The target is a TetR/AcrR family transcriptional regulator from Alphaproteobacteria.

Target sequence: MTRPKQSSGNAAKPDEAAPGPRRTLTRDDWVAAARKVLEKRGIAEVKIDRLARQLKVTRGSFYFHFSSLKDLHNDLLEEWRRSNCAPFQAMRDLEVVDGVQFFSDIVHVWVDEKPFSPKLDLAVRDWARTSRELDREVTAIDELRIALLVRSFDAMGYGPAESIVRARITYFHQIGQYALSFKEDPMIRKCYQPLFGDVLLGPLAKSP

Starting minibinder sequence: SRRAALKRYEIEVRFILMWVVPSVKWLREEVAAYEAAGDDGPDARFLKRNFREGKAHLRDLQRRHREVRAALAAL

Backbone model:
């Protein structure tokens, strides 16, 4: 509803009904939309036309923010590097004072999920199947995550071979838990999680 | 050696505690929430059973930890 101008007998004010929130899309808005597609459908479905349609803008507005689709892909990978890789990379050079505490610090990167994202990790792993360069990065981060776990078991006093096996079992379980977690009742998974320690160690030896 | 065996046992108890302590804390909070809502359905019963079992496990582990630390100190 517009109020007529009082200073002009014939002219009404333009309709000043506010449009809905005027939101200029940012580069981050495009990356967030692309990330959702990546996580749900895979990298092949991250297409400019799809994203423009979902964001309710034109393809042209994409090019205001990005020089190419590859430019967007690089931003997605930077998110993965920052959220899913950097926390482990930051631990690479730390001294291990207590193996149990170091193990706990590693596990909290996954369990806290802040910033770590299981869906993003799986999506990038799938993406790596068609990118040799990305496959090398995924392999390197897998090797780092296992190496950190090996260091924790070594500091607990396990021998070299046993530390490797325990670290691999831990990591493979973590990856598998992500792959299957969307089909399991979260309450049940959370209730069973403490048994991992008992099972990984086996029954405690008779108290000495 | 006895010292080496006690040190290994102490580490193993702490490793299991690392998982059990936060689980019991979470269970306490969830059971309290269901009780406050007056919900005694299947989910509430499942959580209450796990909380009772988790507390017993935690207390046993804490006792074992105190005992091994005392044994180490006596060497």
């Amino acid at each position: 509803m517009t109020r007529p101008k009082q200073s002009s007998g014939n002219a009404a004010k333009p309709d000043e009904a506010a449009p809905g929130p005027r939101r200029t899309l940012t580069r981050d808005d495009w990356v967030a939309a692309a990330r959702k597609v990546l996580e749900k459908r895979g990298i092949a479905e991250v297409k400019i036309d799809r994203l423009a349609r979902q964001l309710k803008v034109t393809r042209g507005s994409f090019y205001f923010h990005f020089s190419s689709l590859k430019d967007l892909h690089n931003d997605l990978l930077e998110e993965w590097r920052r959220s899913n890789c950097a926390p482990f990379q930051a631990m690479r050079d730390l001294e291990v004072v207590d193996g149990v505490q170091f193990f706990s610090d590693i596990v909290h990167v996954w369990v806290d999920e802040k910033p770590f994202s299981p869906k993003l990790d799986l999506a990038v792993r799938d993406w790596a199947r068609t990118s040799r360069e990305l496959d090398r990065e995924v392999t390197a981060i897998d090797e780092l995550r296992i190496a950190l776990l090996v260091r924790s078991f070594d500091a607990m006093g396990y021998g070299p071979a046993e530390s490797i096996v325990r670290a691999r079992i831990t990591y493979f379980h973590q990856i598998g838990q992500y792959a299957l977690s969307f089909k399991e009742d979260p309450m049940i998974r959370k209730c069973y999680q403490p048994l991992f320690g008992d099972v990984l160690l086996g029954p405690l030896a008779k108290s000495p | 050696s006895r010292r080496a065996a006690l040190k290994r046992y102490e580490i193993e108890v702490r490793f299991i505690l690392m998982w059990v302590v936060p689980s019991v804390k979470w269970l306490r909070e969830e059971v309290a929430a269901y009780e406050a809502a007056g919900d005694d359905g299947p989910d509430a019963r499942f959580l209450k059973r796990n909380f009772r079992e988790g507390k017993a496990h935690l207390r046993d582990l804490q006792r074992r930890h105190r005992e091994v630390r005392a044994a180490l100190a006596a060497l």

Every structure and binding outcome here is a computational prediction, not a measurement.

## Round 1

Would changing the binder's glutamate 12 to aspartate and methionine 18 to alanine be expected to raise or lower binding? Lower it, most likely, so the starting design remains the template, the best design so far.

Asp12 still rests against target Leu201, but Ala18 gives up methionine's packing against target Phe103 and Ser104. That loss is a plausible cause, though neither replacement is tested alone.

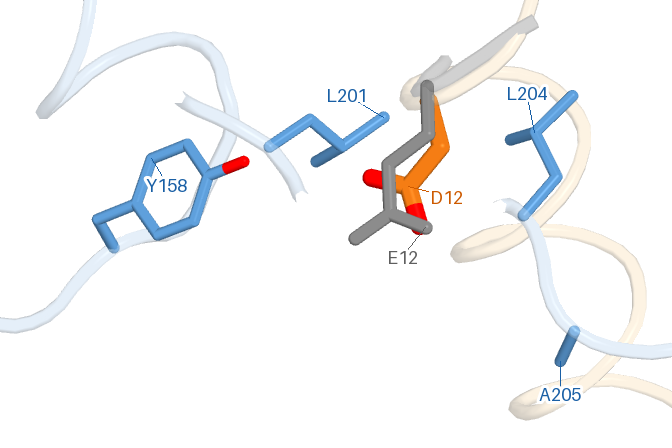
Glutamate 12 (gray) to aspartate (orange), with target Tyr158, Leu201 and Leu204 in blue. Dashes in these pictures mark polar contacts in a single prediction; a bond that most other predictions lack is treated as absent in the text.

## Round 2

Does arginine 8 to glutamine reduce the binder's affinity? No, it raises predicted affinity, and this variant becomes the template.

Arg8 lies against target Gly157 and Tyr158, hydrogen-bonding to the Gly157 backbone. Gln8 bonds to the target's Met156 backbone instead, and binder Glu12 gains a hydrogen bond to Tyr158. The shorter amide may leave room for that pairing.

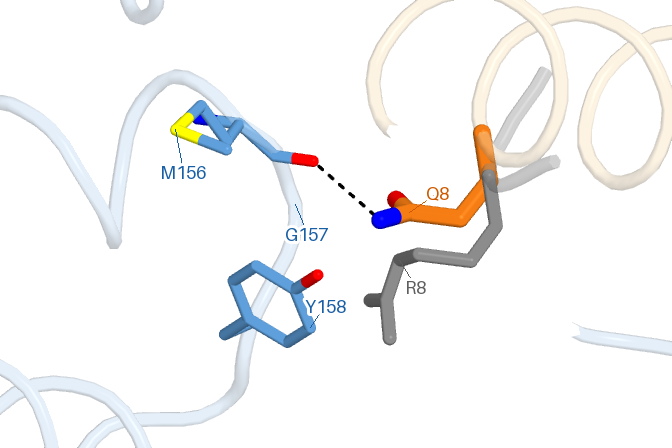
Arginine 8 to glutamine, beside target Met156, Gly157 and Tyr158.

## Round 3

What do isoleucine 16 to arginine and tryptophan 19 to phenylalanine do to the interaction? They are predicted to tighten it, and both enter the template.

Arg16 keeps isoleucine's contact with target Leu201 and Leu204, adding a salt bridge to Asp198 and a hydrogen bond to the Gly202 backbone. Its long stem and charged tip seem suited to this mixed surface. The smaller Phe19 still meets target Phe103, Phe196 and Gly197. Either replacement could contribute.

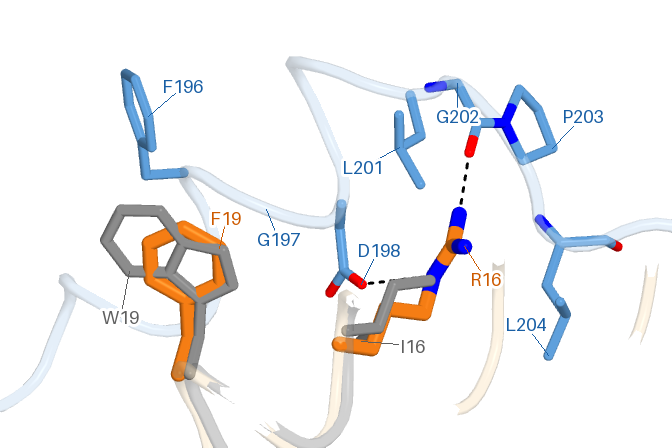
Isoleucine 16 to arginine and tryptophan 19 to phenylalanine, with target Phe196, Asp198 and Leu204.

## Round 4

Do phenylalanine 15 to alanine and valine 20 to alanine make a better, worse or equivalent binder? A far worse one, by prediction, so the template stands.

Phe15 sits among the target's hydrophobic Phe103, Phe153, Met156, Leu200 and Leu201, a space alanine cannot fill. Val20 only grazes target Pro194, so the missing ring probably matters more.

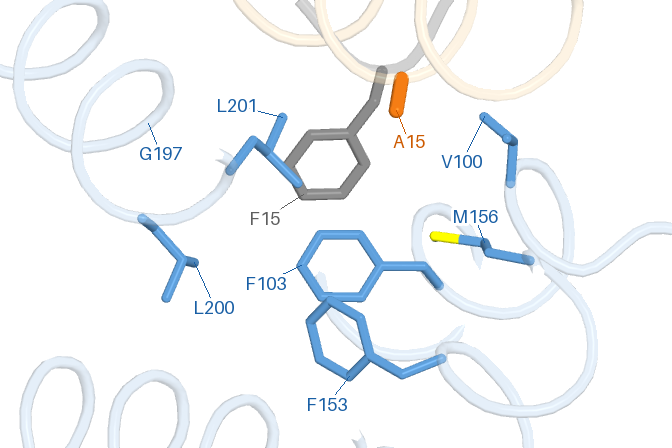
Phenylalanine 15 to alanine, among target Phe103, Phe153, Met156 and Leu201.

## Round 5

Is arginine 14 to valine, with tryptophan 26 to tyrosine, harmful or helpful? Very harmful, according to the prediction, and neither is kept.

In the template, Arg14 forms a salt bridge with target Asp98, while Trp26 leans on target Met187 and Lys190. Valine cannot supply that charge, but the variant has no reliably modelled placement, so its contacts are unknown.

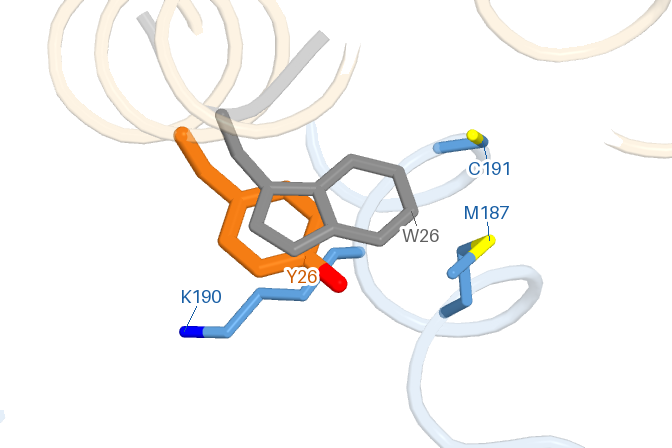
Tryptophan 26 to tyrosine, with target Met187, Lys190 and Cys191.

## Round 6

Does the variant with leucine 6 to phenylalanine and leucine 47 to valine lose affinity? No, predicted affinity is about the same, and the template stays.

Position 6 still touches target Pro208, and position 47 target Met187. Both contacts appear to tolerate some change in hydrophobic bulk.

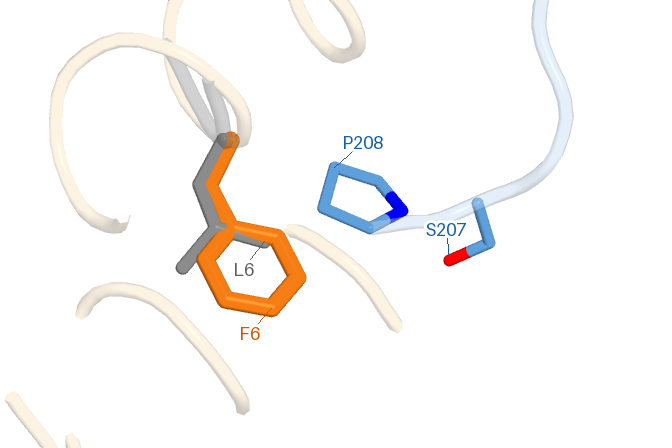
Leucine 6 to phenylalanine, near target Ser207 and Pro208.

## Round 7

Relative to the template, would glutamate 12 to aspartate and arginine 14 to isoleucine be expected to raise or lower binding? Lower it sharply, most likely, and both are dropped.

Again the binder cannot be placed with confidence. Asp12 still allows a defined interface in round 1, so suspicion falls on losing Arg14 and its bridge to target Asp98.

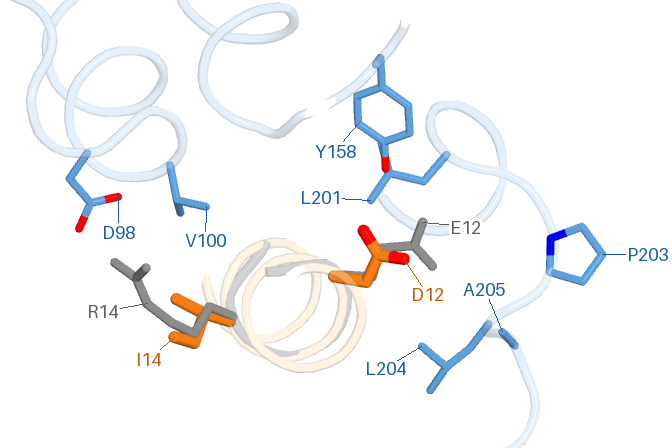
Arginine 14 to isoleucine and glutamate 12 to aspartate, overlaid on the template's pose, with target Asp98, Val100 and Tyr158.

## Round 8

Do tyrosine 9 to serine and arginine 14 to threonine reduce affinity? Yes, computed affinity falls steeply, and the template is unchanged.

Tyr9 lies along the target's terminal loop, between Leu204 and Pro208, whereas Ser9 finds no lasting partner. The binder sits differently, with Thr14 meeting target Phe103, Ser104 and Val107 in place of Asp98 and Val100. Losing two anchors may explain the shift.

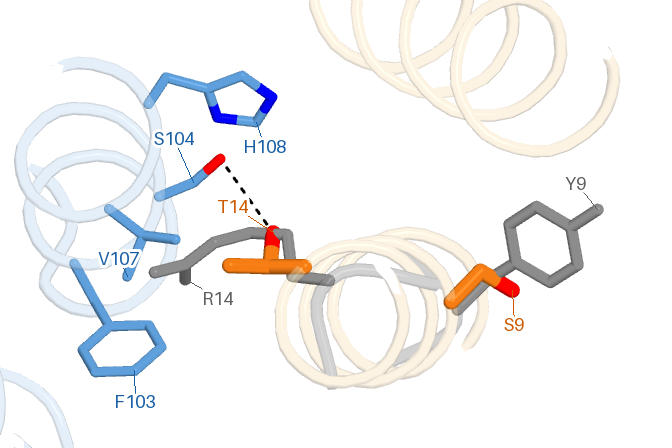
Arginine 14 to threonine and tyrosine 9 to serine, with the old binder overlaid on the new pose beside target Phe103, Ser104 and Val107.

## Round 9

Is the binder better, worse or equivalent after arginine 2 to glycine, glutamate 12 to isoleucine, phenylalanine 46 to isoleucine and leucine 47 to phenylalanine? It is predicted to be much worse, and none carries forward.

Gly2 loses a hydrogen bond to the target's Pro208 backbone, and Ile12 cannot bond to target Tyr158. Ile46 leaves target Met187, Ile188 and Cys191, although binder Phe47 keeps touching Met187. These losses may add up.

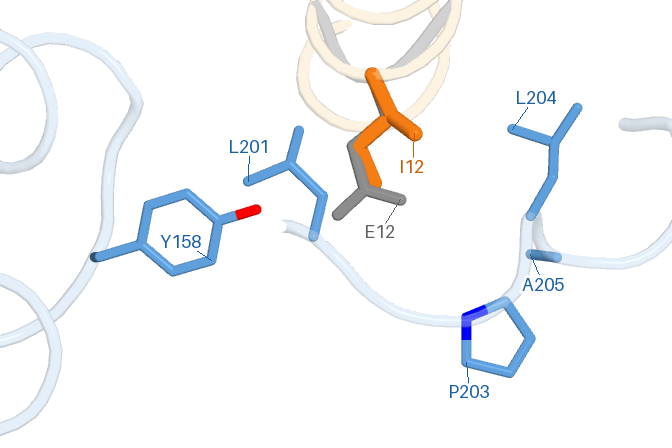
Glutamate 12 to isoleucine, with target Tyr158, Leu201 and Leu204.

## Round 10

Are serine 23 to glutamine, asparagine 50 to histidine, histidine 57 to arginine and glutamine 62 to arginine harmful or helpful together? Helpful, the prediction suggests, and all four join the template.

Gln23 hydrogen-bonds to the target's Cys191 backbone. On the binder's second helix, His50 adds contact with target Tyr192, and Arg57 forms a salt bridge with target Asp198, which histidine scarcely reaches. Binder Arg62 makes no consistent contact. Longer reach plausibly helps, but no single replacement can be credited.

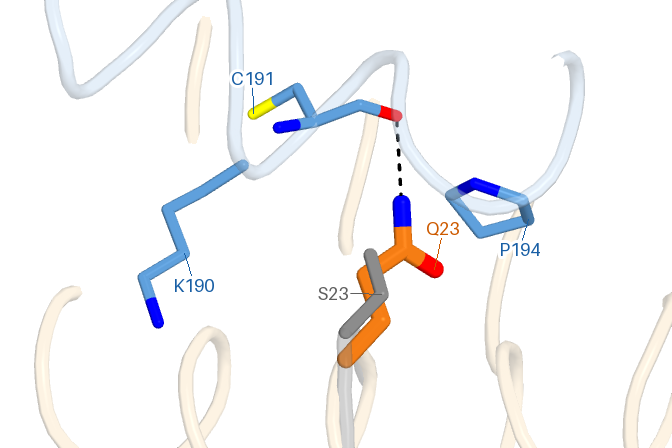
Serine 23 to glutamine, near target Lys190, Cys191 and Pro194.

## Round 11

Is affinity lost with alanine 5 to isoleucine, glutamate 12 to leucine, phenylalanine 19 to tryptophan and leucine 27 to isoleucine? Yes, modelled affinity drops, so the template holds.

Ile5 and Trp19 keep their predecessors' partners, and Ile27 settles against target Cys191. Leu12 touches target Tyr158 but cannot hydrogen-bond to it, and binder Phe15 loses target Leu200. The added hydrophobic contact apparently fails to compensate.

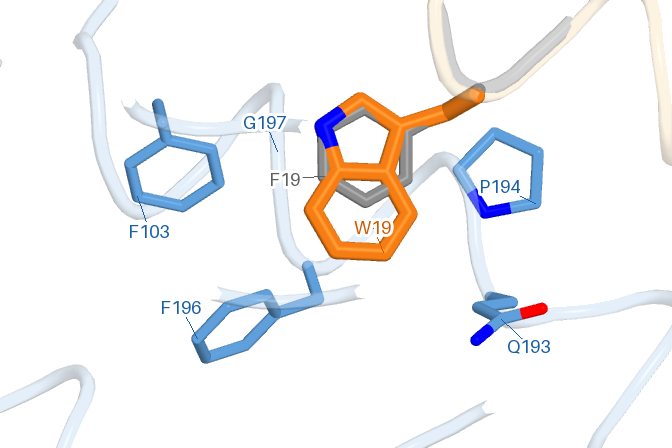
Phenylalanine 19 to tryptophan, with target Gln193, Pro194 and Phe196.

## Round 12

Does the arginine 16 to asparagine variant lose affinity? Yes, it is predicted to, and arginine stays.

Short, neutral Asn16 only brushes target Asp198 and Leu204, without the salt bridge or the bond to the Gly202 backbone. Because this replacement comes alone, it supports the idea that length and positive charge matter here.

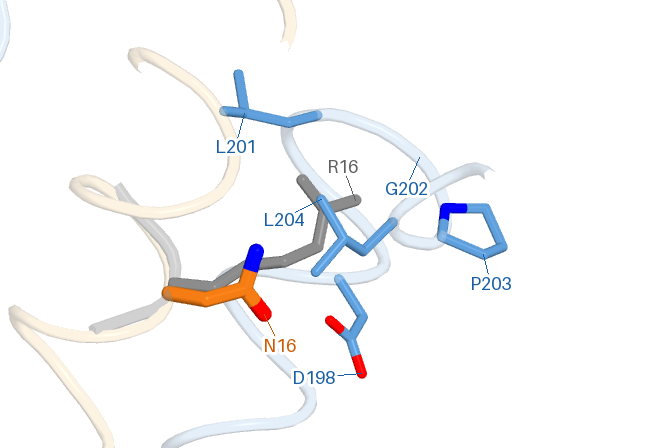
Arginine 16 to asparagine, with target Asp198, Gly202 and Leu204.

## Round 13

Would valine 20 to isoleucine and arginine 64 to leucine be expected to raise or lower binding? Neither; predicted binding hardly changes, and the template is retained.

Ile20 meets target Pro194 just as valine does. Leu64 largely withdraws from target Leu204, suggesting that this contact contributes little.

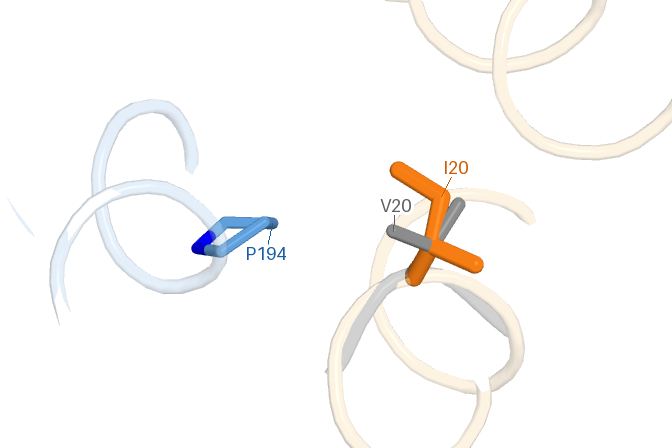
Valine 20 to isoleucine, beside target Pro194.

## Round 14

Do tyrosine 9 to glutamine and glutamate 12 to phenylalanine reduce affinity? Yes, they reduce predicted affinity, and neither is adopted.

Gln9 merely skims the target loop that tyrosine's broad ring covers. Phe12 touches target Tyr158 and Leu201 but lacks glutamate's hydrogen bond. Either loss could be responsible.

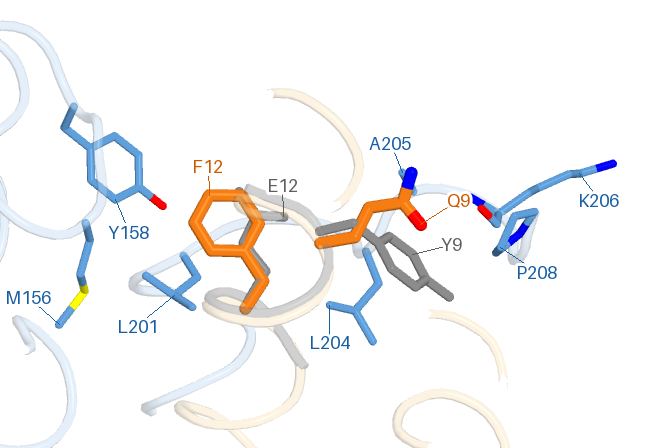
Tyrosine 9 to glutamine and glutamate 12 to phenylalanine, with target Tyr158, Leu201 and Pro208.

## Round 15

What does arginine 64 to tryptophan do to the interaction? Nothing notable; the modelled interaction holds, and the template keeps arginine.

Trp64 stays on target Leu204 and adds packing and a backbone hydrogen bond at Lys206, while binder Arg2 loses its bond to target Pro208. These changes may offset each other.

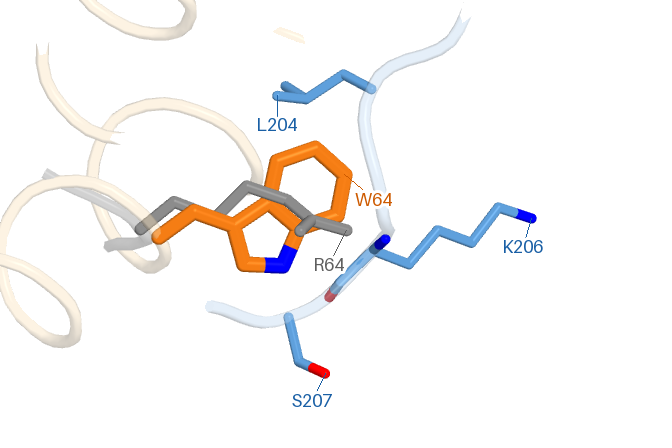
Arginine 64 to tryptophan, with target Leu204, Lys206 and Ser207.

## What the predictions favor

The best design is the round 10 template, which combines the replacements from rounds 2, 3 and 10 and is predicted to bind far better than the start.

Final sequence: SRRAALKQYEIEVRFRLMFVVPQVKWLREEVAAYEAAGDDGPDARFLKRHFREGKARLRDLRRRHREVRAALAAL

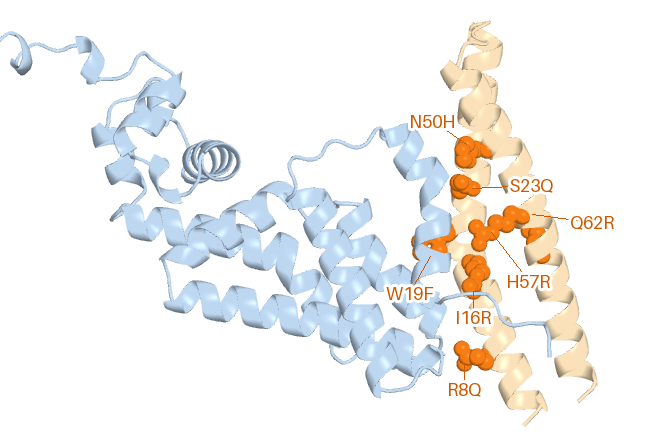
The final complex, with the target pale blue, the binder pale orange and side chains that differ from the start as orange spheres.

The predictions favor a first helix with bulky hydrophobic residues, Phe15, Met18 and Phe19, facing the target patch around Phe103, Phe196 and Leu201, and an aromatic Tyr9 along the target's terminal loop. On the second helix, they favor keeping Phe46 against target Met187 and Cys191.

Around that core they favor matched polar groups: Arg14 for target Asp98, Arg16 and Arg57 for target Asp198, Glu12 for target Tyr158, and Gln8 and Gln23 for the target's backbone. Of these preferences, only Gln8 and Arg16 rest on single replacements.

Binder positions 6, 20, 47 and 64 appear more forgiving. The predictions argue against shrinking the hydrophobic anchors, removing the arginines that face aspartates, or trading Glu12's hydrogen bond for hydrophobic contact.